Student: Which surface of the target does this binder cover? The target is a DUF5615 domain-containing protein from the Terrabacteria group, and the binder is a 90-residue minibinder.

Target: MTIKFLADENFDHKTLAGLKRREPDLDIVPVQEVGLREVDDPQVLEWAAREERIVVTHDVSTFADFAYERVAAGLPMPGVIEIPESVPRSVVIDELILIAGASEPDDWENRVVYLPLR

Starting binder: MKEYKVDEKGKYIFRVLKEKESEKRKAYDMDLLDKNGKVLRNVLLIVPKKPSLKGKFYYLTGKEGQVMPLIFSDPEKSIEEVLKEYLESL

Folding the sequences together gives this model.
Amino acid sequence: MTIKFLADENFDHKTLAGLKRREPDLDIVPVQEVGLREVDDPQVLEWAAREERIVVTHDVSTFADFAYERVAAGLPMPGVIEIPESVPRSVVIDELILIAGASEPDDWENRVVYLPLR
Amino acid sequence: MKEYKVDEKGKYIFRVLKEKESEKRKAYDMDLLDKNGKVLRNVLLIVPKKPSLKGKFYYLTGKEGQVMPLIFSDPEKSIEEVLKEYLESL
Repeated sequence: MTIKFLADENFDHKTLAGLKRREPDLDIVPVQEVGLREVDDPQVLEWAAREERIVVTHDVSTFADFAYERVAAGLPMPGVIEIPESVPRSVVIDELILIAGASEPDDWENRVVYLPLR
Repeated sequence: MKEYKVDEKGKYIFRVLKEKESEKRKAYDMDLLDKNGKVLRNVLLIVPKKPSLKGKFYYLTGKEGQVMPLIFSDPEKSIEEVLKEYLESL
């Protein structure tokens, strides 16, 4: 199984471009490319669960609450990575590539994790 | 059943519930228990197999620790060393 990411609507596009340049085989897709533009967080999480994608988001306020609601309801939740806007772009790129190379999808099930890793 | 006791006063026990392994990592699903046998949290320890990840240990915590950061493990460290460092970070 390969780690797959879903970048939510406000994910930094320069970070996405940097990821693709550093690791062209990284499976990350923005919500805009899969018809999820302007959809609410519960719908993003439902789509991510069906597609077995870990959501990467800068929304450090309410997105986690919806993710935990899914877990409490016994619904699939492949994982969420919260990335505060203060985290430098180079760190985000390094750490997402590290996660893809050092973990498996089942390591992330039902988890919300914040970057930077420490 | 496999357990690790890594603190000097014996206040904590890591109890291994399940081990998982792939080409990328070894993973240990554990409960952290206090001296009374109370489960404090679930810990998923991930030990990367790549040597370039030196100086990091890698864990995901359970329910109350889900906001704790991941730290990738140096594959040259023992599990005891990694778990001791985790306890010291709490």

Tutor: Mainly a helical stretch near the target's C-terminus and the strand that follows it. All the structures and binding effects here are computed, not measured. Each mutant is compared with the reference, the best design so far.

Student: Binder Arg25 forms salt bridges with target Asp106 and Asp107 and lies against Ala102 and Glu104, while Tyr58 grazes target Trp108. Is R25N/Y58M likely to strengthen binding?

Tutor: No, it probably weakens it greatly, and no reliable binding pose emerges. Asparagine is short and uncharged, so losing the salt bridges is a plausible cause, though Y58M may contribute.

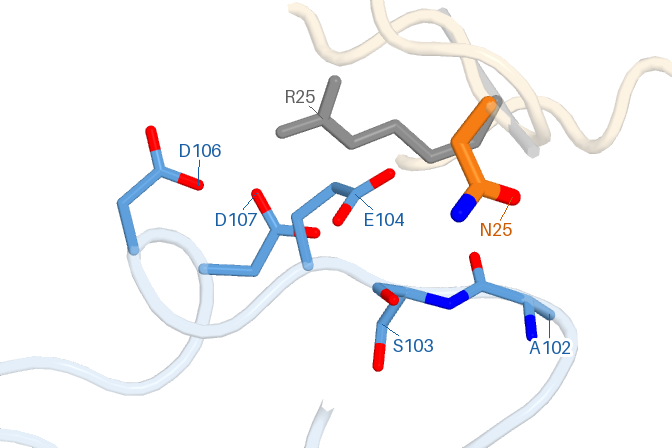
R25N laid onto the earlier pose near target Glu104, Asp106 and Asp107, with the old side chain gray, the new one orange and target residues blue. Each close-up shows one of several predicted models, with close polar atoms joined by dashes; the text follows the consensus of the predictions, so the two can differ.

Student: Binder Pro69 has no consistent target contact. Would P69D bind less well than the reference?

Tutor: No, it is predicted to bind better, and becomes the reference. Asp69 only brushes target Arg111, but neighboring binder Leu70 now packs against that arginine. A favorable charge or a freer strand might explain it.

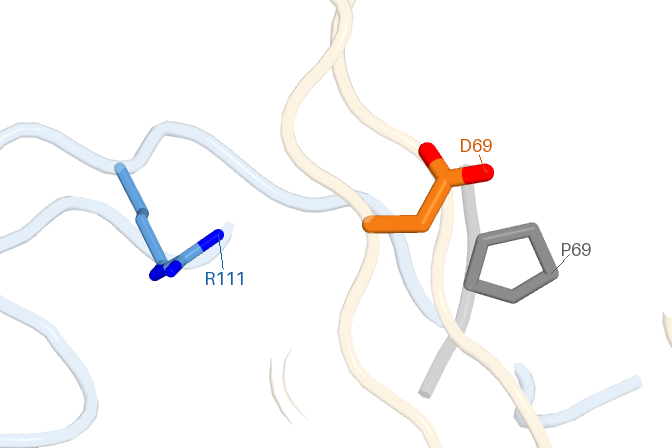
P69D beside target Arg111, with the old binder laid onto the new pose.

Student: Binder Ser52 makes no lasting contact, and Tyr59 rests on target Arg118. What is the consequence of S52P/Y59D?

Tutor: Sharply reduced binding, as modelled. Pro52 makes no lasting contact either, and Asp59 merely grazes target Leu117. Binder Gln66 and Leu70 lose target Tyr68 and Arg111, respectively. Removing the ring may be costly, but the proline could also distort its loop.

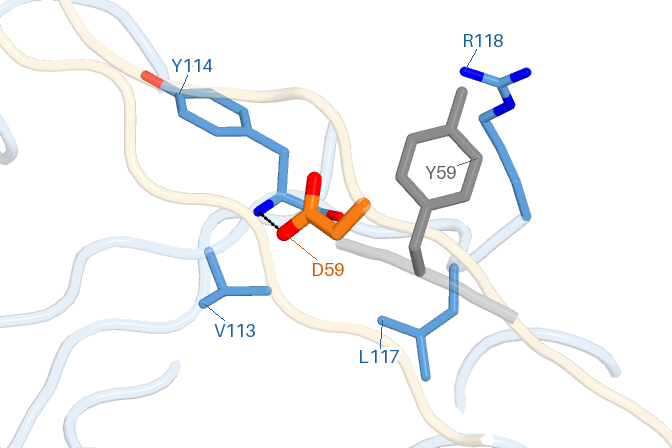
Y59D with target Val113, Tyr114, Leu117 and Arg118.

Student: Binder Ile46 touches target Asp107, and Phe72 sits against Ile99, Ala102, Ser103 and Trp108. Is I46F/F72Y likely to improve binding?

Tutor: No, it probably makes it much weaker. Phe46 touches target Ser103 and Asp107, while Tyr72 keeps Ala102 but otherwise moves to Leu98 and Leu117. Binder Asn42 loses its hydrogen bond to target Arg111. Either larger side chain may be crowding the interface.

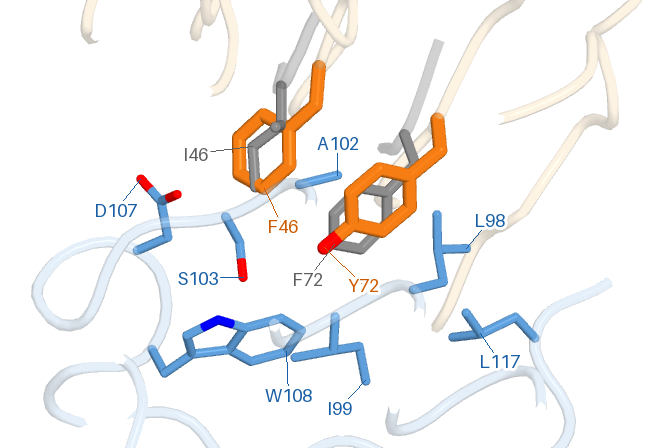
I46F and F72Y with target Leu98, Ile99, Ala102, Ser103, Asp107, Trp108 and Leu117.

Student: Binder Leu53, in a loop, contacts target Leu98. Would L53Y bind less well?

Tutor: No, about as well, by prediction, so the reference stays. Tyrosine keeps Leu98, adds target Gly101 and Ala102, and hydrogen-bonds to the Gly101 backbone. Binder Lys20 stops packing against target Asp106, which may offset the additions.

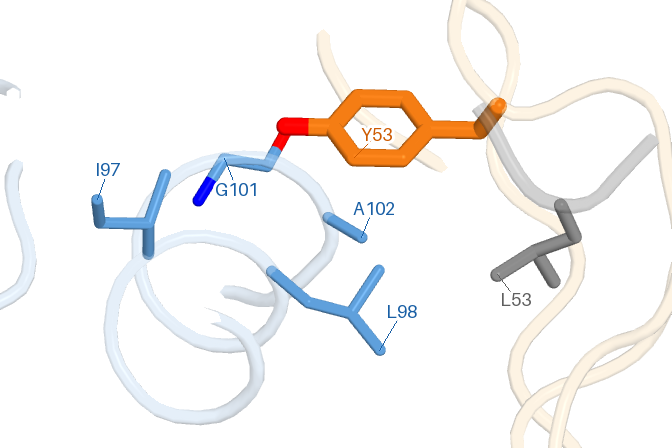
L53Y near target Leu98, Gly101 and Ala102, with the old binder laid onto the new pose.

Student: Binder Lys24 hydrogen-bonds to the backbone of target Ala100 and Ser103 and lies along Glu104, while Ile46 touches Asp107. How does K24T/I46H affect binding?

Tutor: It is expected to reduce it severely, leaving no trustworthy pose. Threonine probably cannot reach those backbone groups, and histidine changes the shape and polarity of position 46. Their effects cannot be separated.

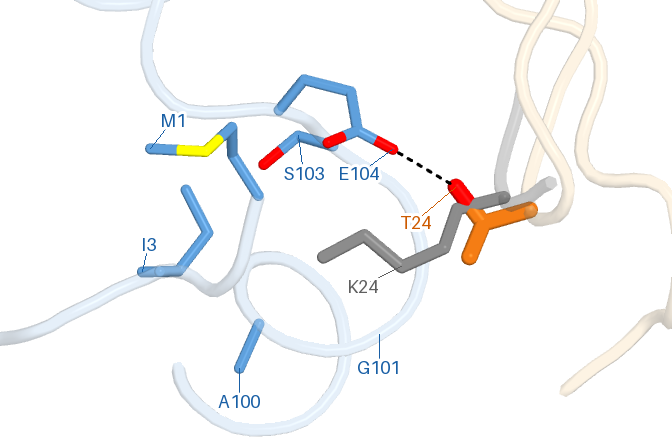
K24T with target Ala100, Gly101, Ser103 and Glu104.

Student: Binder Gln66, another loop residue, leans on target Tyr68. Is Q66W likely to strengthen binding?

Tutor: No, it is probably neutral, and the reference is unchanged. Tryptophan settles on target Val71 instead, apparently trading one contact for another.

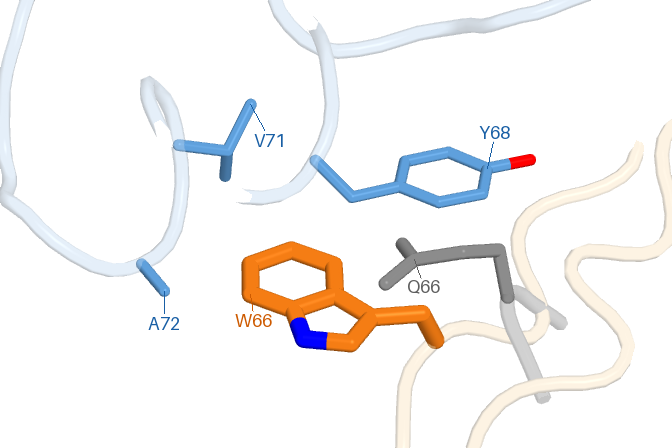
Q66W with target Tyr68, Val71 and Ala72.

Student: Binder Arg25 pairs with target Asp106 and Asp107, and Leu44 also touches Asp107. Would R25S/L44H bind less well?

Tutor: Yes, far less well in the prediction. Ser25 hydrogen-bonds to the target's Ala102 backbone, and His44 hydrogen-bonds to Asp107 and touches Arg111. Both salt bridges from position 25 disappear, as does one between binder Lys63 and target Asp65. The new hydrogen bonds seem a poor substitute, though neither replacement is isolated.

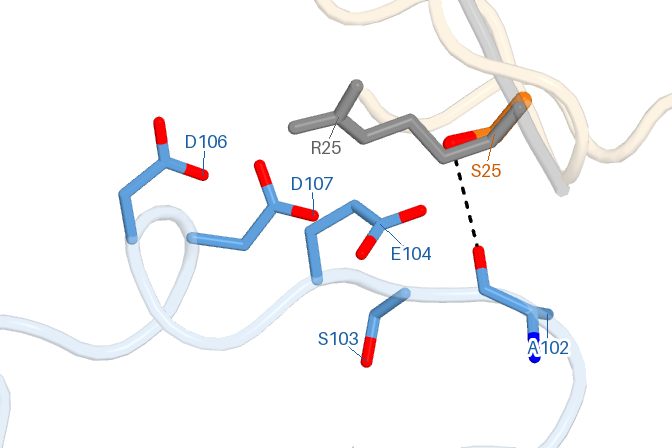
R25S with target Ala102, Glu104, Asp106 and Asp107.

Student: Binder Tyr58 now lies against target Leu117 and Arg118, while Val67 has no stable contact. Can you summarize the effect of Y58R/V67N?

Tutor: Enhanced predicted binding, making this the reference. Arg58 keeps both contacts, adds a salt bridge to target Glu95 and hydrogen-bonds to the Leu117 backbone. Binder Phe72 also reaches Leu117. Asn67 has no stable contact, so the long, charged arginine is the likelier contributor, although an indirect effect of V67N remains possible.

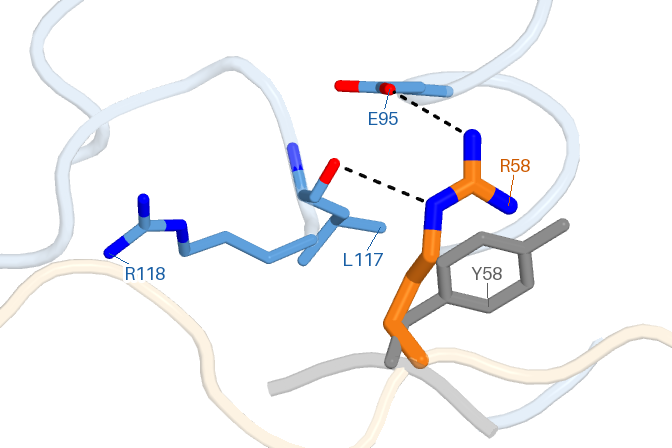
Y58R with target Glu95, Leu117 and Arg118.

Student: Binder Gln66 touches target Tyr68, and Phe72 contacts Ala102, Trp108 and Leu117. Is Q66W/F72E likely to tighten binding?

Tutor: No, it probably loosens it greatly. The pose shifts, Glu72 finds no steady partner, and Trp66 only skims target Tyr68 and Val112. Binder Arg58 loses its salt bridge and its hydrogen bond to target Leu117. Since Q66W alone looks neutral in the previous reference, the main suspect is a carboxylate facing a hydrophobic patch.

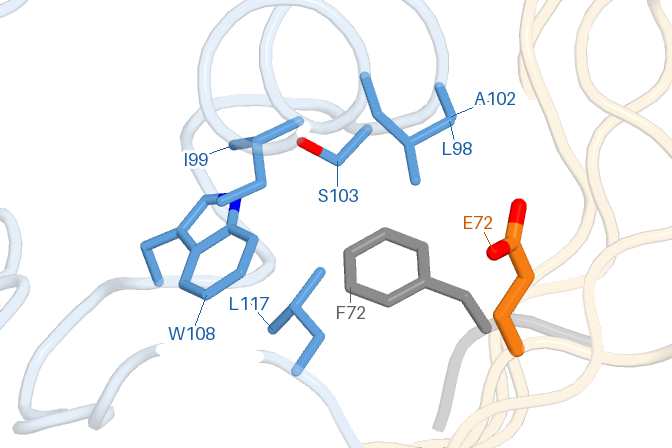
F72E with target Leu98, Ile99, Ala102, Trp108 and Leu117.

Student: Binder Met68 rests against target Arg111, with Phe72 on that same patch. Would M68Y/F72E bind less well?

Tutor: Yes, it is computed to bind much less well. Tyr68 on the binder keeps the Arg111 contact, but Glu72 is again disengaged, and Arg58 loses target Glu95 and Leu117. The repeated pattern suggests that Phe72 also helps hold Arg58 in place.

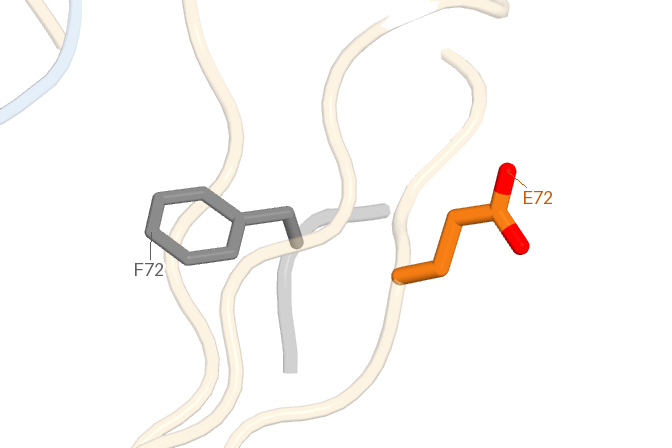
F72E, with the old binder laid onto the new pose and no target residue close enough to be drawn.

Student: Binder Arg25 lies along target Glu104 and bridges to Asp106 and Asp107. What does R25K do?

Tutor: It reduces predicted binding. Lysine forms salt bridges with Glu104 and Asp107 but not Asp106, and binder Lys20 loses its hydrogen bond to the Asp106 backbone. Charge alone seems insufficient: arginine's broad guanidinium group may be better at spanning both aspartates.

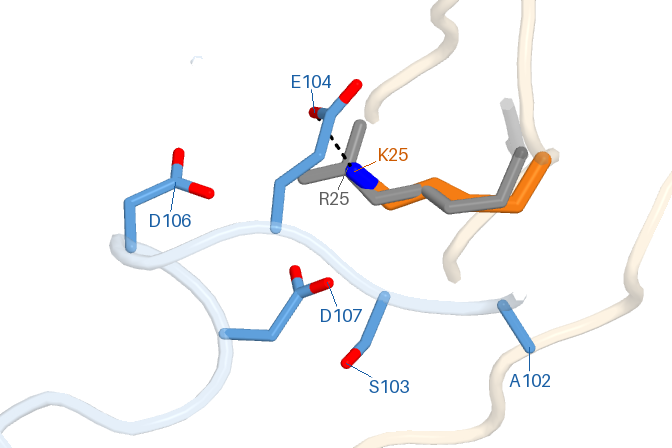
R25K with target Glu104, Asp106 and Asp107.

Student: Binder Leu70 nestles against target Trp108, Arg111 and Val113. Is L70K likely to strengthen binding?

Tutor: No, it probably weakens it substantially. Lysine gives up that packing for target Asp107 and puts a positive charge near Arg111. Binder Asn42 also loses its hydrogen bond to Arg111. Lost hydrophobic contact and repulsion are both plausible causes.

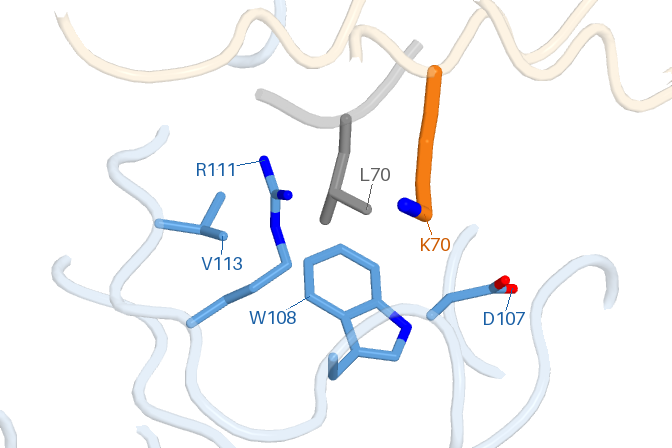
L70K with target Asp107, Trp108, Arg111 and Val113.

Student: In the current reference, binder Tyr59 just brushes target Arg118, and Gln66 touches Tyr68. Would Y59F/Q66W bind less well?

Tutor: No, it is expected to bind better, and takes over as the reference. Phe59 packs against Arg118, their backbones share a hydrogen bond, and Trp66 lies on target Tyr68. Dropping the hydroxyl may let the strand sit closer. The earlier neutral result for Q66W points toward Y59F, but that background differs, so both may matter.

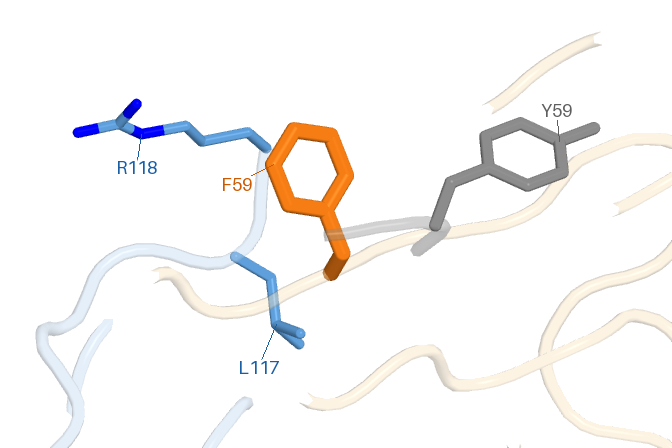
Y59F with target Leu117 and Arg118.

Student: Binder Met68 still packs against target Arg111. What is the consequence of M68L?

Tutor: Reduced binding in the model. Leucine makes only glancing contact with target Asn110 and Arg111, and binder Thr61 no longer packs on target Arg118. The shorter, branched side chain may follow the arginine less closely than methionine does.

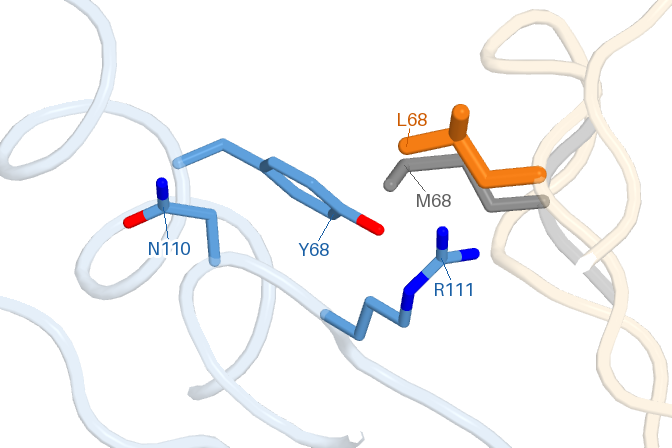
M68L with target Tyr68, Asn110 and Arg111.

Student: Binder Arg25 bridges to target Asp106 and Asp107, while Thr61 shares a backbone hydrogen bond with target Tyr114 and touches Arg118. Is R25M/T61F likely to strengthen binding?

Tutor: No, it probably weakens it drastically, and no dependable pose is found. Methionine is long but cannot form salt bridges, and a bulky ring at 61 might disturb the backbone pairing. Either could be responsible.

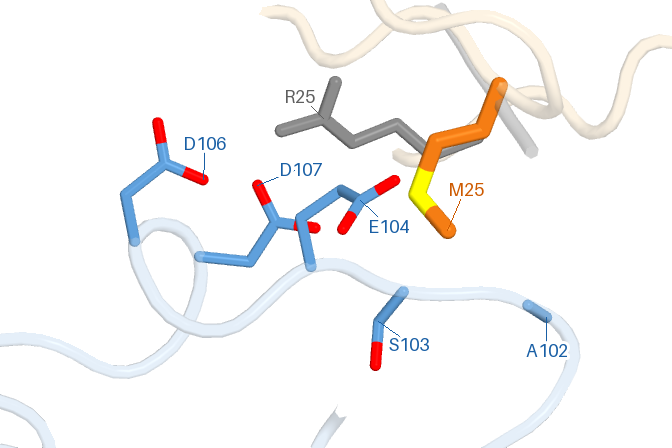
R25M laid onto the earlier pose near target Glu104, Asp106 and Asp107.

Student: Which design comes out best overall?

Tutor: The one carrying P69D, Y58R/V67N and Y59F/Q66W. It is predicted to bind far better than the starting design, with a confidently modelled interface.

Final binder: MKEYKVDEKGKYIFRVLKEKESEKRKAYDMDLLDKNGKVLRNVLLIVPKKPSLKGKFRFLTGKEGWNMDLIFSDPEKSIEEVLKEYLESL

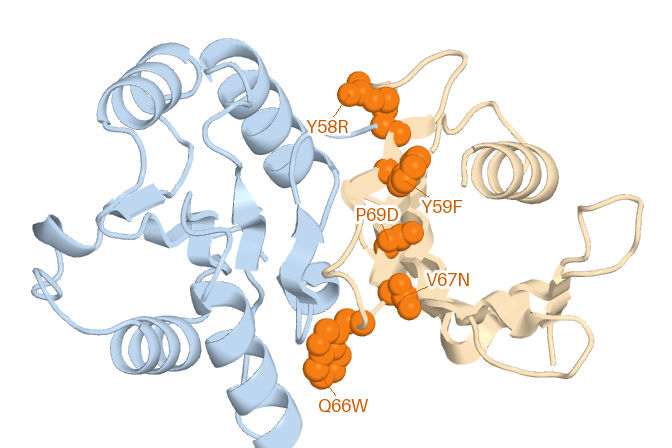
The final complex, with the target pale blue, the binder pale orange and side chains that differ from the start as orange spheres.

Student: So what does this target want from a binder?

Tutor: The predictions favor positive side chains facing the target's acidic Glu104, Asp106 and Asp107, supplied by binder Lys20, Lys24 and Arg25. At 25, arginine does better than lysine.

They also favor a hydrophobic center, with binder Leu60, Leu70 and Phe72 together covering target Ile99, Ala102, Trp108, Val113 and Leu117. Beside target Arg111, methionine suits binder position 68 better than leucine, and aspartate suits 69 better than proline.

Toward the target's C-terminus, the best design uses Arg58 to reach target Glu95, a ring at 59 against Arg118, and backbone hydrogen bonds from binder Phe59 and Thr61 to target Arg118 and Tyr114.

The predictions argue against charges at binder positions 70 and 72 and, from paired replacements only, against neutral residues at 25, a shorter side chain at 24, aspartate at 59 or rings at 46. Larger rings at loop positions 53 and 66 appear tolerated but bring no clear gain on their own.